The target is the Mu transposase C-terminal domain-containing protein from Pseudomonas.

Target sequence: MTIKQAMDEELKKFMPPPPPSLEQVQRLILHKNKTTRTVQHYGIEFEGFQYNSYAFKEVTRDFLQQQVTILFNPAECAAIYAVDPRSGELIKLDCKMRDVPNVSFEVIKEIRKQYERDPQTMTGHDYHRVYASLLIKWTTDSTRRRSKISDHNRAGQKKSS

Starting binder: SIEEILEIVQKEIEITIKEYQKAVKAYENSSDDEEKDKIFKKEFELLRKLEKLLVAQEVLKNQ

The two are predicted to dock like this:
């Protein structure tokens, strides 16, 4: 370690840190939102969706039926992240439902409640249509202040975006 | 004034709903997969715009 390196390290202790990068903000959100799930042959099931990616194939093969740590952003349902048990690195897992709207998991739950048919038959387009109907219903309800969609979009650093 | 802004927001909400409904019909009437994909992306953009307008309206009404 050079004298310059030692001085730089000491100065960091006494100065306010720079604002976090977008990557650091994402890591903080994900770190606060973690759980475990069982590795299945199709990937990971979380909140009623299946998640996978090509990068996850070796973990699926080698850790089948074992627990893996997953991290997620509650405001964004389109992806979750698995901690690779061997390397500790994050592997992005995408929602297998094509065209799923990237809304919060709480909005997804509300969408499923409003769907009049078996939720297991829903396509990504069905999710979009029900989402639209919830928003349009909100416009016509002059007596209500907020919907669950409004609450979820105001809660995070990315409200309605 | 806040009242004038609320009228503008309400008009934009109504326009956005009509544009969304029009896009849904255009999607259903299209037979070209590339065209349908573009329309579907527009549908979601309109829904996100609608949600932002609804949040803005609620905030302004609470002033």
């Amino acid at each position: 370690m050079t004298i310059k390196q030692a001085m730089d390290e000491e100065l960091k202790k006494f100065m306010p840190p720079p604002p976090p990068s977008l990557e650091q903000v994402q890591r903080l959100i994900l770190h606060k939102n973690k759980t475990t799930r069982t590795v299945q042959h199709y990937g990971i099931e979380f909140e009623g969706f299946q998640y996978n990616s090509y990068a996850f194939k070796e973990v699926t093969r080698d850790f089948l039926q074992q627990q893996v740590t997953i991290l997620f952003n509650p405001a964004e349902c389109a992806a979750i992240y698995a901690v690779d048990p061997r390397s500790g690195e994050l592997i992005k897992l995408d929602c297998k439902m094509r065209d799923v709207p990237n809304v919060s998991f709480e909005v997804i739950k509300e969408i499923r409640k409003q769907y009049e048919r078996d939720p297991q038959t829903m396509t990504g387009h069905d999710y979009h249509r029900v989402y639209a109907s919830l928003l349009i219903k909100w416009t016509t309800d002059s007596t209500r202040r907020r919907s669950k969609i409004s609450d979820h979009n105001r809660a995070g650093q990315k409200k309605s975006s | 004034s806040i009242e004038e802004i609320l009228e503008i927001v309400q008009k934009e909400i109504e326009i956005t709903i009509k544009e969304y409904q029009k896009a849904v019909k255009a999607y259903e009437n299209s037979s070209d997969d590339e065209e349908k994909d573009k329309i579907f992306k527009k549908e979601f953009e309109l829904l996100r715009k609608l949600e932002k307008l609804l949040v803005a309206q609620e905030v302004l009404k609470n002033q």

No experiment stands behind the structures or binding outcomes here; all are computed predictions.

If the binder carries Y27L and V55M, does its predicted binding get stronger? No, it weakens sharply. Binder Y27 rests against target H125 and hydrogen-bonds to it, a bond that a leucine side chain cannot make, while V55 only grazes target W138. The variant has no reliable pose, so neither mutation can be singled out. The starting binder remains the working design.

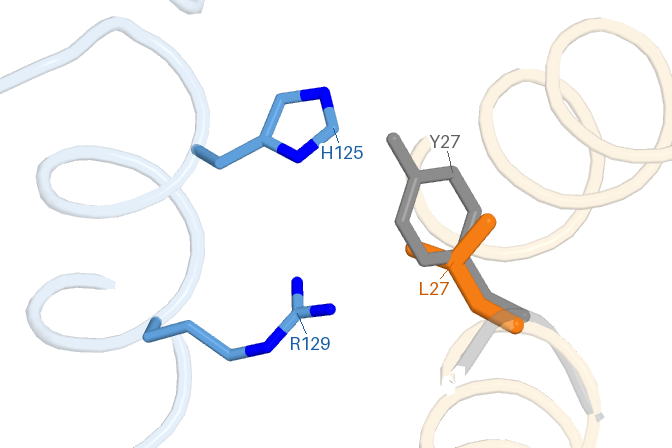
Y27L is overlaid on the earlier pose, with the old side chain gray, the new one orange, and target H125 and R129 blue. Each close-up shows one of several predicted models, with close polar atoms joined by dashes; some don't hold up in repeat predictions, and the text doesn't count them.

In which direction do E51D and L54F shift predicted affinity? Steeply downward. Binder E51 hydrogen-bonds to target Y131 and touches L135, and binder L54 sits against target L135, W138 and T139. Aspartate may fall short of the tyrosine, or phenylalanine may crowd its neighbours, but no dependable complex emerges to show which. Both mutations are dropped.

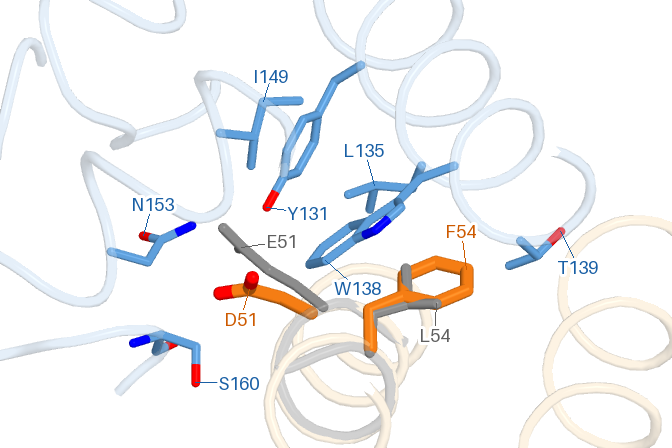
E51D and L54F are overlaid on the earlier pose near target Y131, L135, W138 and T139.

Do E28D and F44I hurt the binder's modelled grip? No, they improve it greatly. On the binder's first helix, E28 has no steady partner, whereas D28 forms a salt bridge with target R129. On the second helix, I44 keeps the contact F44 makes with target H128 but gives up P101.

The pose also shifts: binder Y20 reaches target I136, E43 hydrogen-bonds to target H125, and E51 leans on target Y131 instead of L135. The new charge pair and the reseating may both help. This variant becomes the working design.

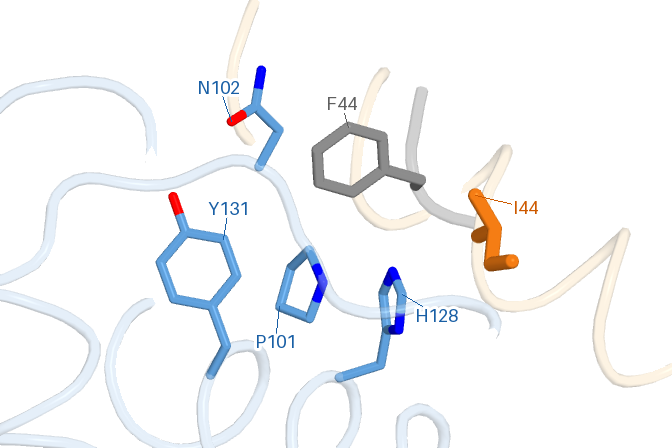
F44I is shown with target P101, N102, H128 and Y131.

With F40Y, E43H and E51H, is binding predicted to strengthen? No, it falls off badly, and the working design stands. Binder F40 lies against target D99, H125 and H128, while E43 bonds to target H125 and R129, and E51 to target Y131. Histidine cannot supply the negative charge that pairs with arginine, a plausible cost, though the variant cannot be placed well enough to check.

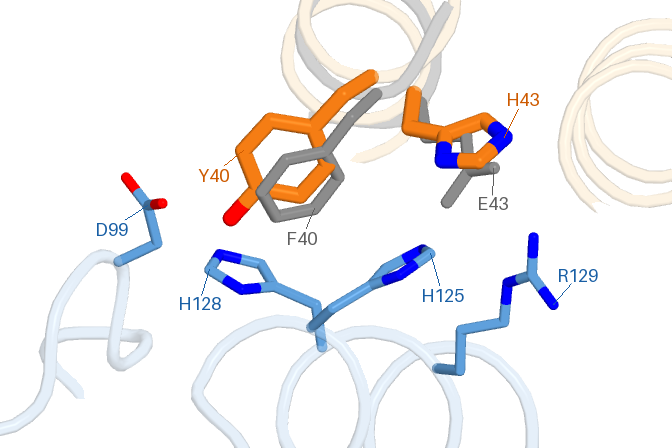
F40Y and E43H are overlaid on the earlier pose beside target D99, H125, H128 and R129.

Which way do V24A and L47F move computed affinity? Far downward, so neither is kept. Binder V24 touches target R129, and L47 nestles among target H128, Y131 and A132. Alanine may leave a gap, and a rigid ring may be too bulky so close to the target helix. Without a trustworthy pose, both ideas remain inferences.

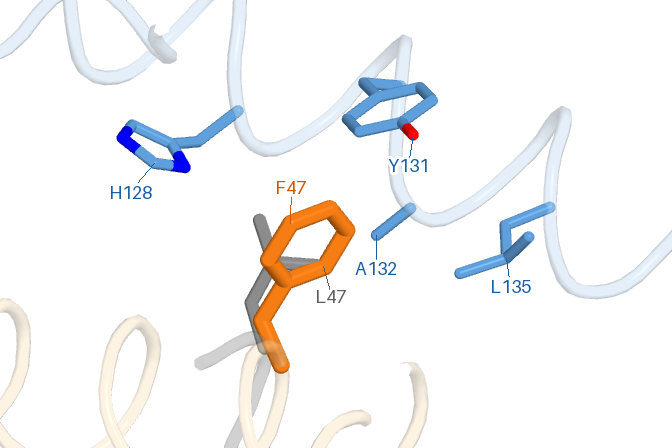
L47F is shown with target H128, Y131, A132 and L135.

Are E43Y and E51D expected to loosen the binder's hold? Yes, severely. Tyrosine removes the charge that binder E43 offers target R129, and aspartate shortens the side chain reaching toward target Y131. Two polar anchors may be disturbed at once, although the variant's placement is uncertain. The working design is unchanged.

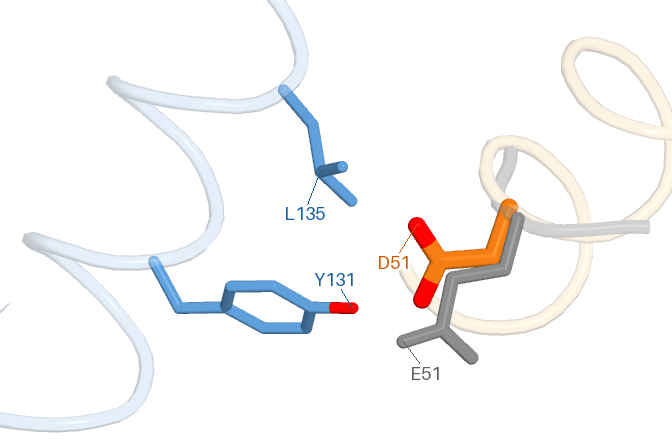
E51D is overlaid on the earlier pose next to target Y131 and L135.

If the binder carries I17M and F40E, does modelled binding get stronger? No, it weakens. Binder M17 touches target I136 just as isoleucine does. E40 still meets target H125, but loses the ring's packing against D99 and H128 and brings a negative charge near the acidic D99, which probably repels it. As the pose shifts, binder E43 and I44 gain packing against target H125 and D99 respectively, while L54 leaves target W138. The variant is set aside.

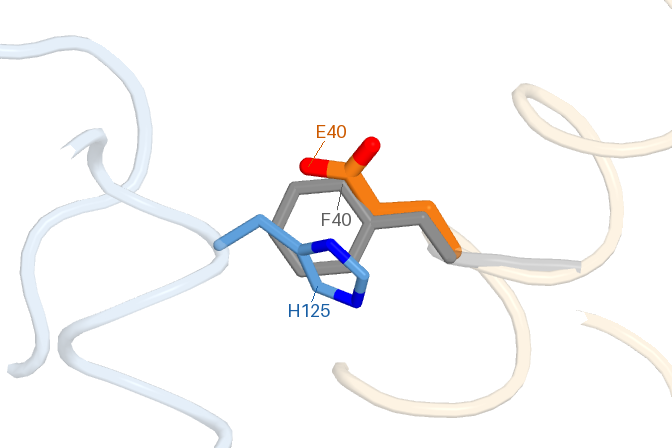
F40E is shown near target H125, with the old binder overlaid on the new pose.

Where do L50E and E51D send predicted affinity? Sharply downward, with no credible bound arrangement. Binder L50 makes a nonpolar contact with target L135, where burying a carboxylate would likely be costly. Shortening binder E51 may also break its hydrogen bond to target Y131. Neither mutation carries forward.

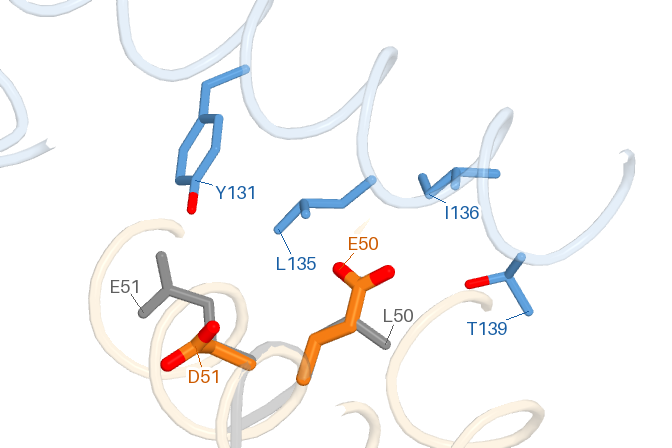
L50E and E51D are overlaid on the earlier pose with target Y131, L135, I136 and T139.

Do Y20R, Y27L and L54Q hurt the computed grip? Yes, by a wide margin. All three binder positions provide packing: Y20 against target A132 and I136, Y27 against target H125, and L54 against target L135 and W138. Arginine and glutamine seem poor matches for the nonpolar patches, but the pose is too uncertain to divide the blame. The working design stays.

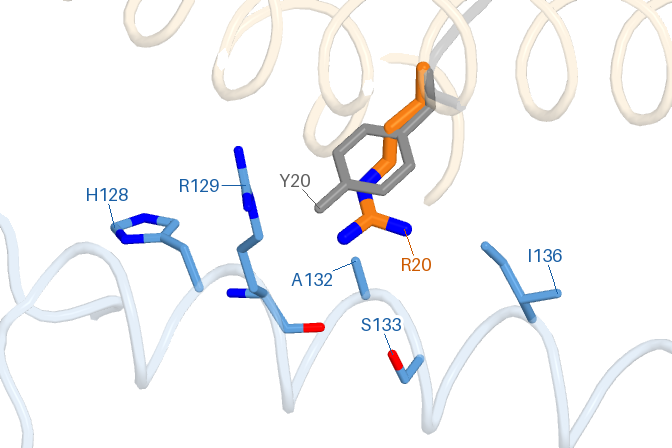
Y20R is overlaid on the earlier pose near target R129, A132 and I136.

Does a variant with Q21R, L47S and K61L bind more strongly in the prediction? Yes, it does. Binder Q21 has no steady contact, and R21 just brushes target I136. S47 replaces leucine's packing against target H128, Y131 and A132 with light touches on H128, A132 and L135, while binder E51 moves its packing from target Y131 to L135.

Binder K61 sits near target R146, another positive charge, whereas the neutral L61 grazes target T143. Relief of that repulsion is a plausible benefit, though no mutation is tested alone. All three enter the working design.

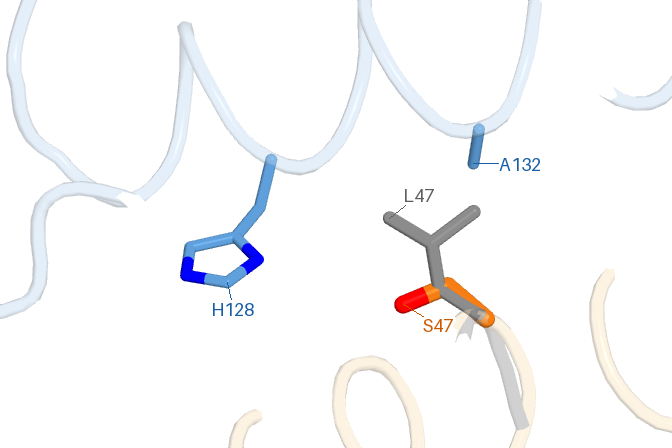
L47S is shown with target H128 and A132, the old binder overlaid on the new pose.

In which direction do Y20I and N62R shift expected affinity? A long way down. Binder Y20 presses against target A132, which the shorter isoleucine hardly reaches. Binder position 62 has no steady partner before or after, so losing the ring is the likelier cause. Both mutations are discarded.

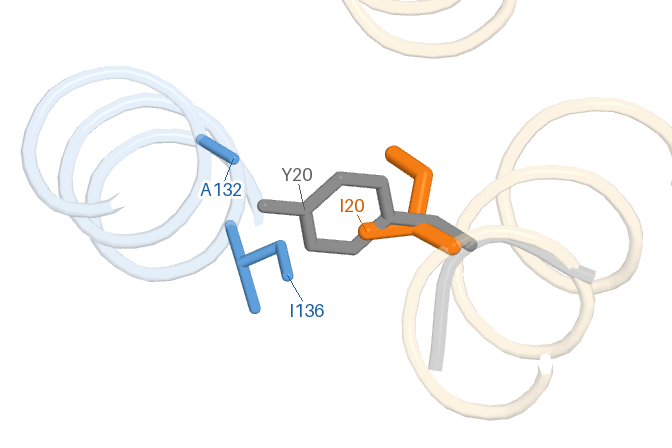
Y20I is shown with target A132 and I136, the old binder overlaid on the new pose.

Do E51H and N62R weaken the predicted hold? Yes, they do. Binder H51 still lies against target L135 but lacks glutamate's hydrogen bond to target Y131, and binder R62 again finds no partner. This suggests that the cost arises at position 51, and the working design is retained.

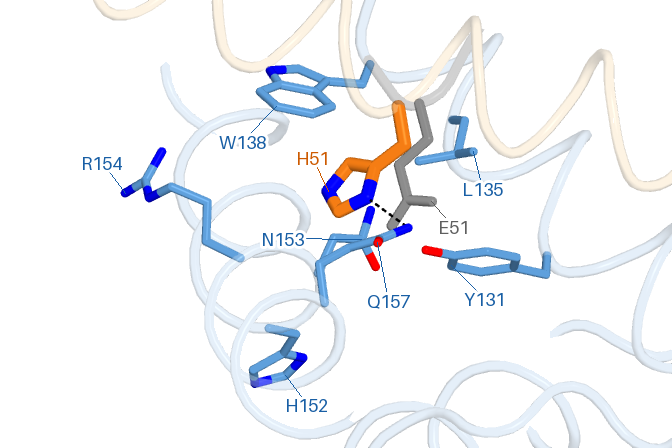
E51H is shown with target residues including Y131, L135 and W138.

If the binder carries F40K and Q57F, does computed binding get stronger? Yes, it strengthens. Binder K40 gives up the ring's contact with target H128, keeps H125 and forms a salt bridge with D99, although it also approaches the target's positive R98.

Where binder Q57 has no steady contact, F57 spreads across target S142, T143 and R146. Nearby, binder E3 gains a salt bridge to target R146, and binder Q10 touches T143 and hydrogen-bonds to R146 of the target. Either the charge pairing or the broader interface could explain the gain, and both mutations join the working design.

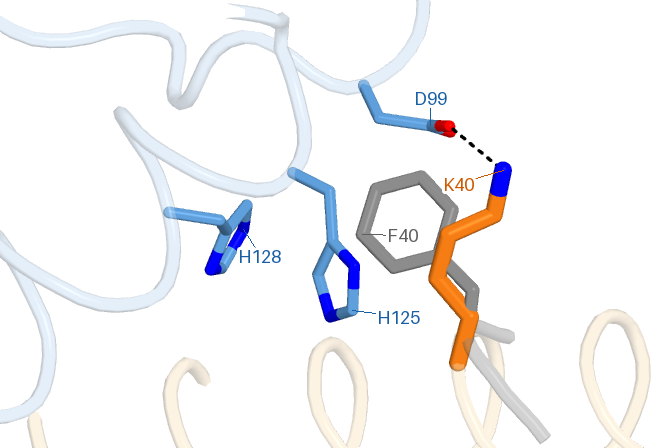
F40K is shown with target D99, H125 and H128.

Which way do E43H, I44P and L50F move modelled affinity? Steeply downward, leaving no reliable pose. Histidine removes the charge that binder E43 pairs with target R129. Proline may distort the second helix where I44 meets target D99 and H128, and phenylalanine may overfill the space L50 occupies beside target L135 and I136. None is kept.

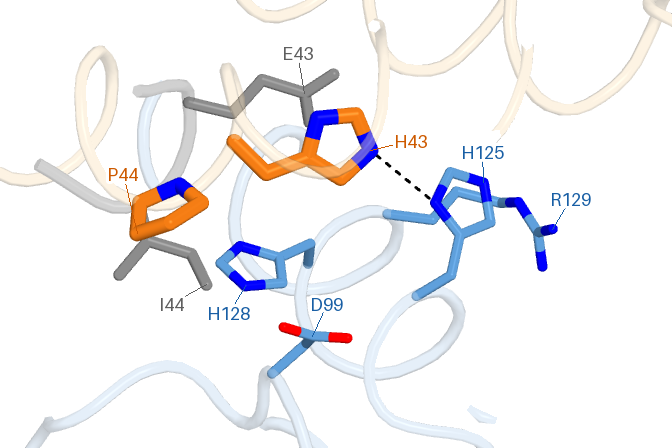
E43H and I44P are shown with target D99, H125, H128 and R129.

Are E51H and E58F expected to loosen the binder's hold? Yes, it weakens. Binder H51 keeps a hydrogen bond to target Y131 this time, but loses packing against Y131 and L135. F58 lies against target W138 and S142 at the price of glutamate's hydrogen bond to S142 and salt bridge to R145, and binder Q10 slips off target T143. The new packing apparently fails to repay these losses, and the variant is dropped.

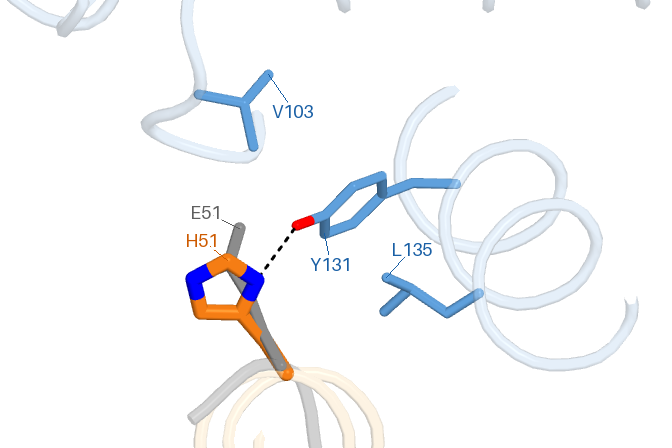
E51H is shown with target V103, Y131 and L135.

If the binder carries K40A and N62R, does predicted binding get stronger? No, it stays about the same. Binder A40 still touches target H125, losing both the attraction to target D99 and the repulsion from R98, which may roughly cancel. Binder R62 remains unengaged. Elsewhere, binder I17 gains contact with target T139, and binder K41 comes near target R98. With no clear gain, the working design keeps K40 and N62.

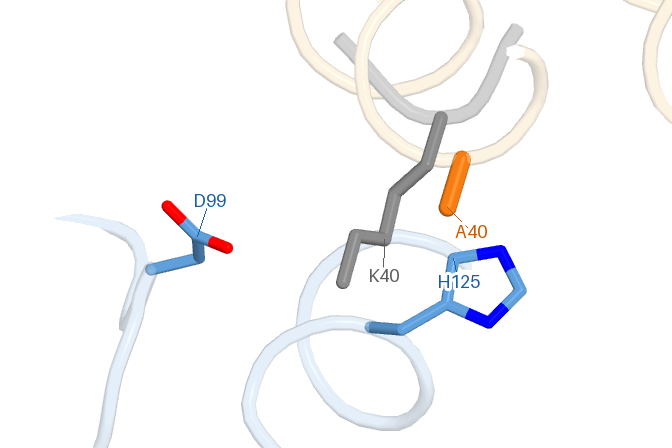
K40A is shown with target D99 and H125.

Where do Y27M, K40N and E43W send computed affinity? Far downward. All three replaced binder residues touch target H125, while K40 and E43 also form salt bridges to target D99 and R129 respectively. Since alanine appears tolerated at position 40, the bulky, uncharged W43 or the lost Y27 ring seems more suspect, but no dependable pose confirms this. The working design stands.

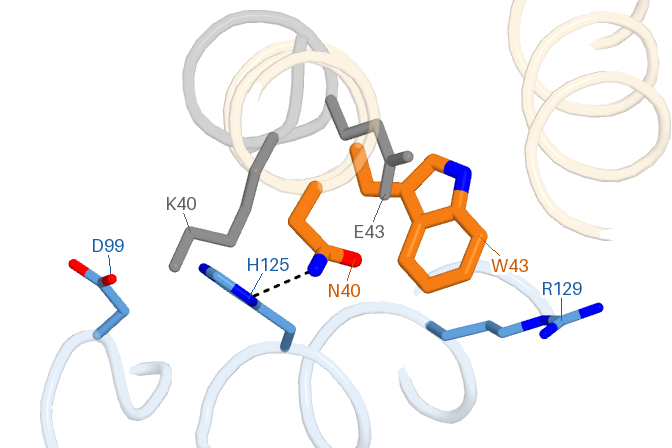
E43W and K40N are shown with target D99, H125 and R129.

Are Y20R, E51D and F57Y predicted to hurt the binder's grip? Yes, greatly. Arginine replaces the binder ring that covers target A132 and I136, aspartate shortens the reach to target Y131 and L135, and tyrosine adds a hydroxyl near target S142, T143 and R146. The variant cannot be placed with confidence, and because Y20R and E51D also appear in other losing variants, it says little about F57Y. It is not adopted.

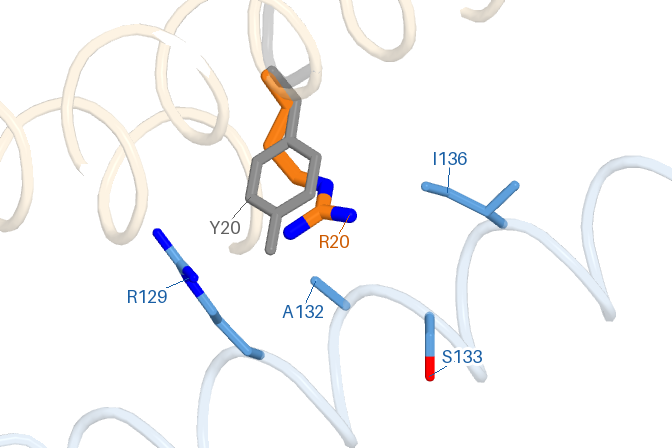
Y20R is overlaid on the earlier pose with target R129, A132, S133 and I136.

The best design overall carries Q21R, E28D, F40K, F44I, L47S, Q57F and K61L. Its interface is modelled with confidence, and it is predicted to bind far better than the starting binder.

Final binder: SIEEILEIVQKEIEITIKEYRKAVKAYDNSSDDEEKDKIKKKEIELSRKLEKLLVAFEVLLNQ

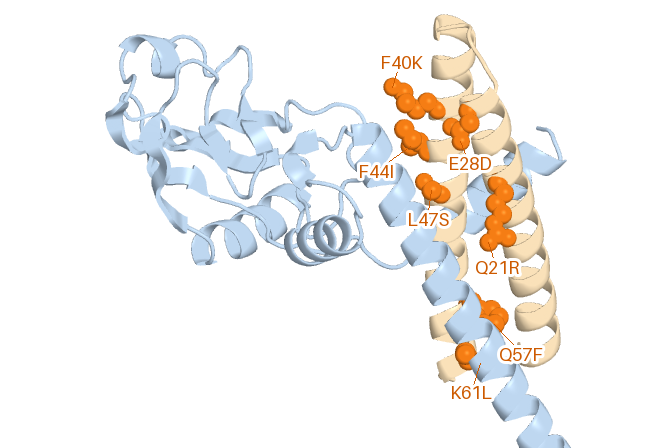
The whole final complex shows the target in pale blue, the binder in pale orange, and side chains that differ from the start as orange spheres.

The predictions favor a binder with a nonpolar centre and matched charges at either end. In the centre, binder I13, I17, Y20, L50 and L54 cover the target's helical face at A132, L135, I136, W138 and T139. An aromatic ring is favored at position 20, and leucine at 50 and 54. Position 47 can be small, and its serine hydrogen-bonds to target H128 in the final model. Position 51 favors glutamate, which both bonds to target Y131 and packs beside L135.

At one end, the predictions favor acidic binder residues D28 and E43 facing target R129, with V24 against that arginine, Y27 against target H125 and I44 against target H128. Binder position 40 accepts lysine or alanine. At the other end, target R145 and R146 are met by binder glutamates at 3, 7 and 58, a hydrogen bond from Q10, and nonpolar F57 and L61.

The predictions disfavor an acid near target D99, a lysine near target R146, charged or polar replacements at binder positions 20, 50 and 54, phenylalanine at 47, 50 or 54, and proline within the second helix. Every variant that replaces binder E43 or E51 also fares worse. Because the mutations come in groups, each of these preferences is an inference from combinations.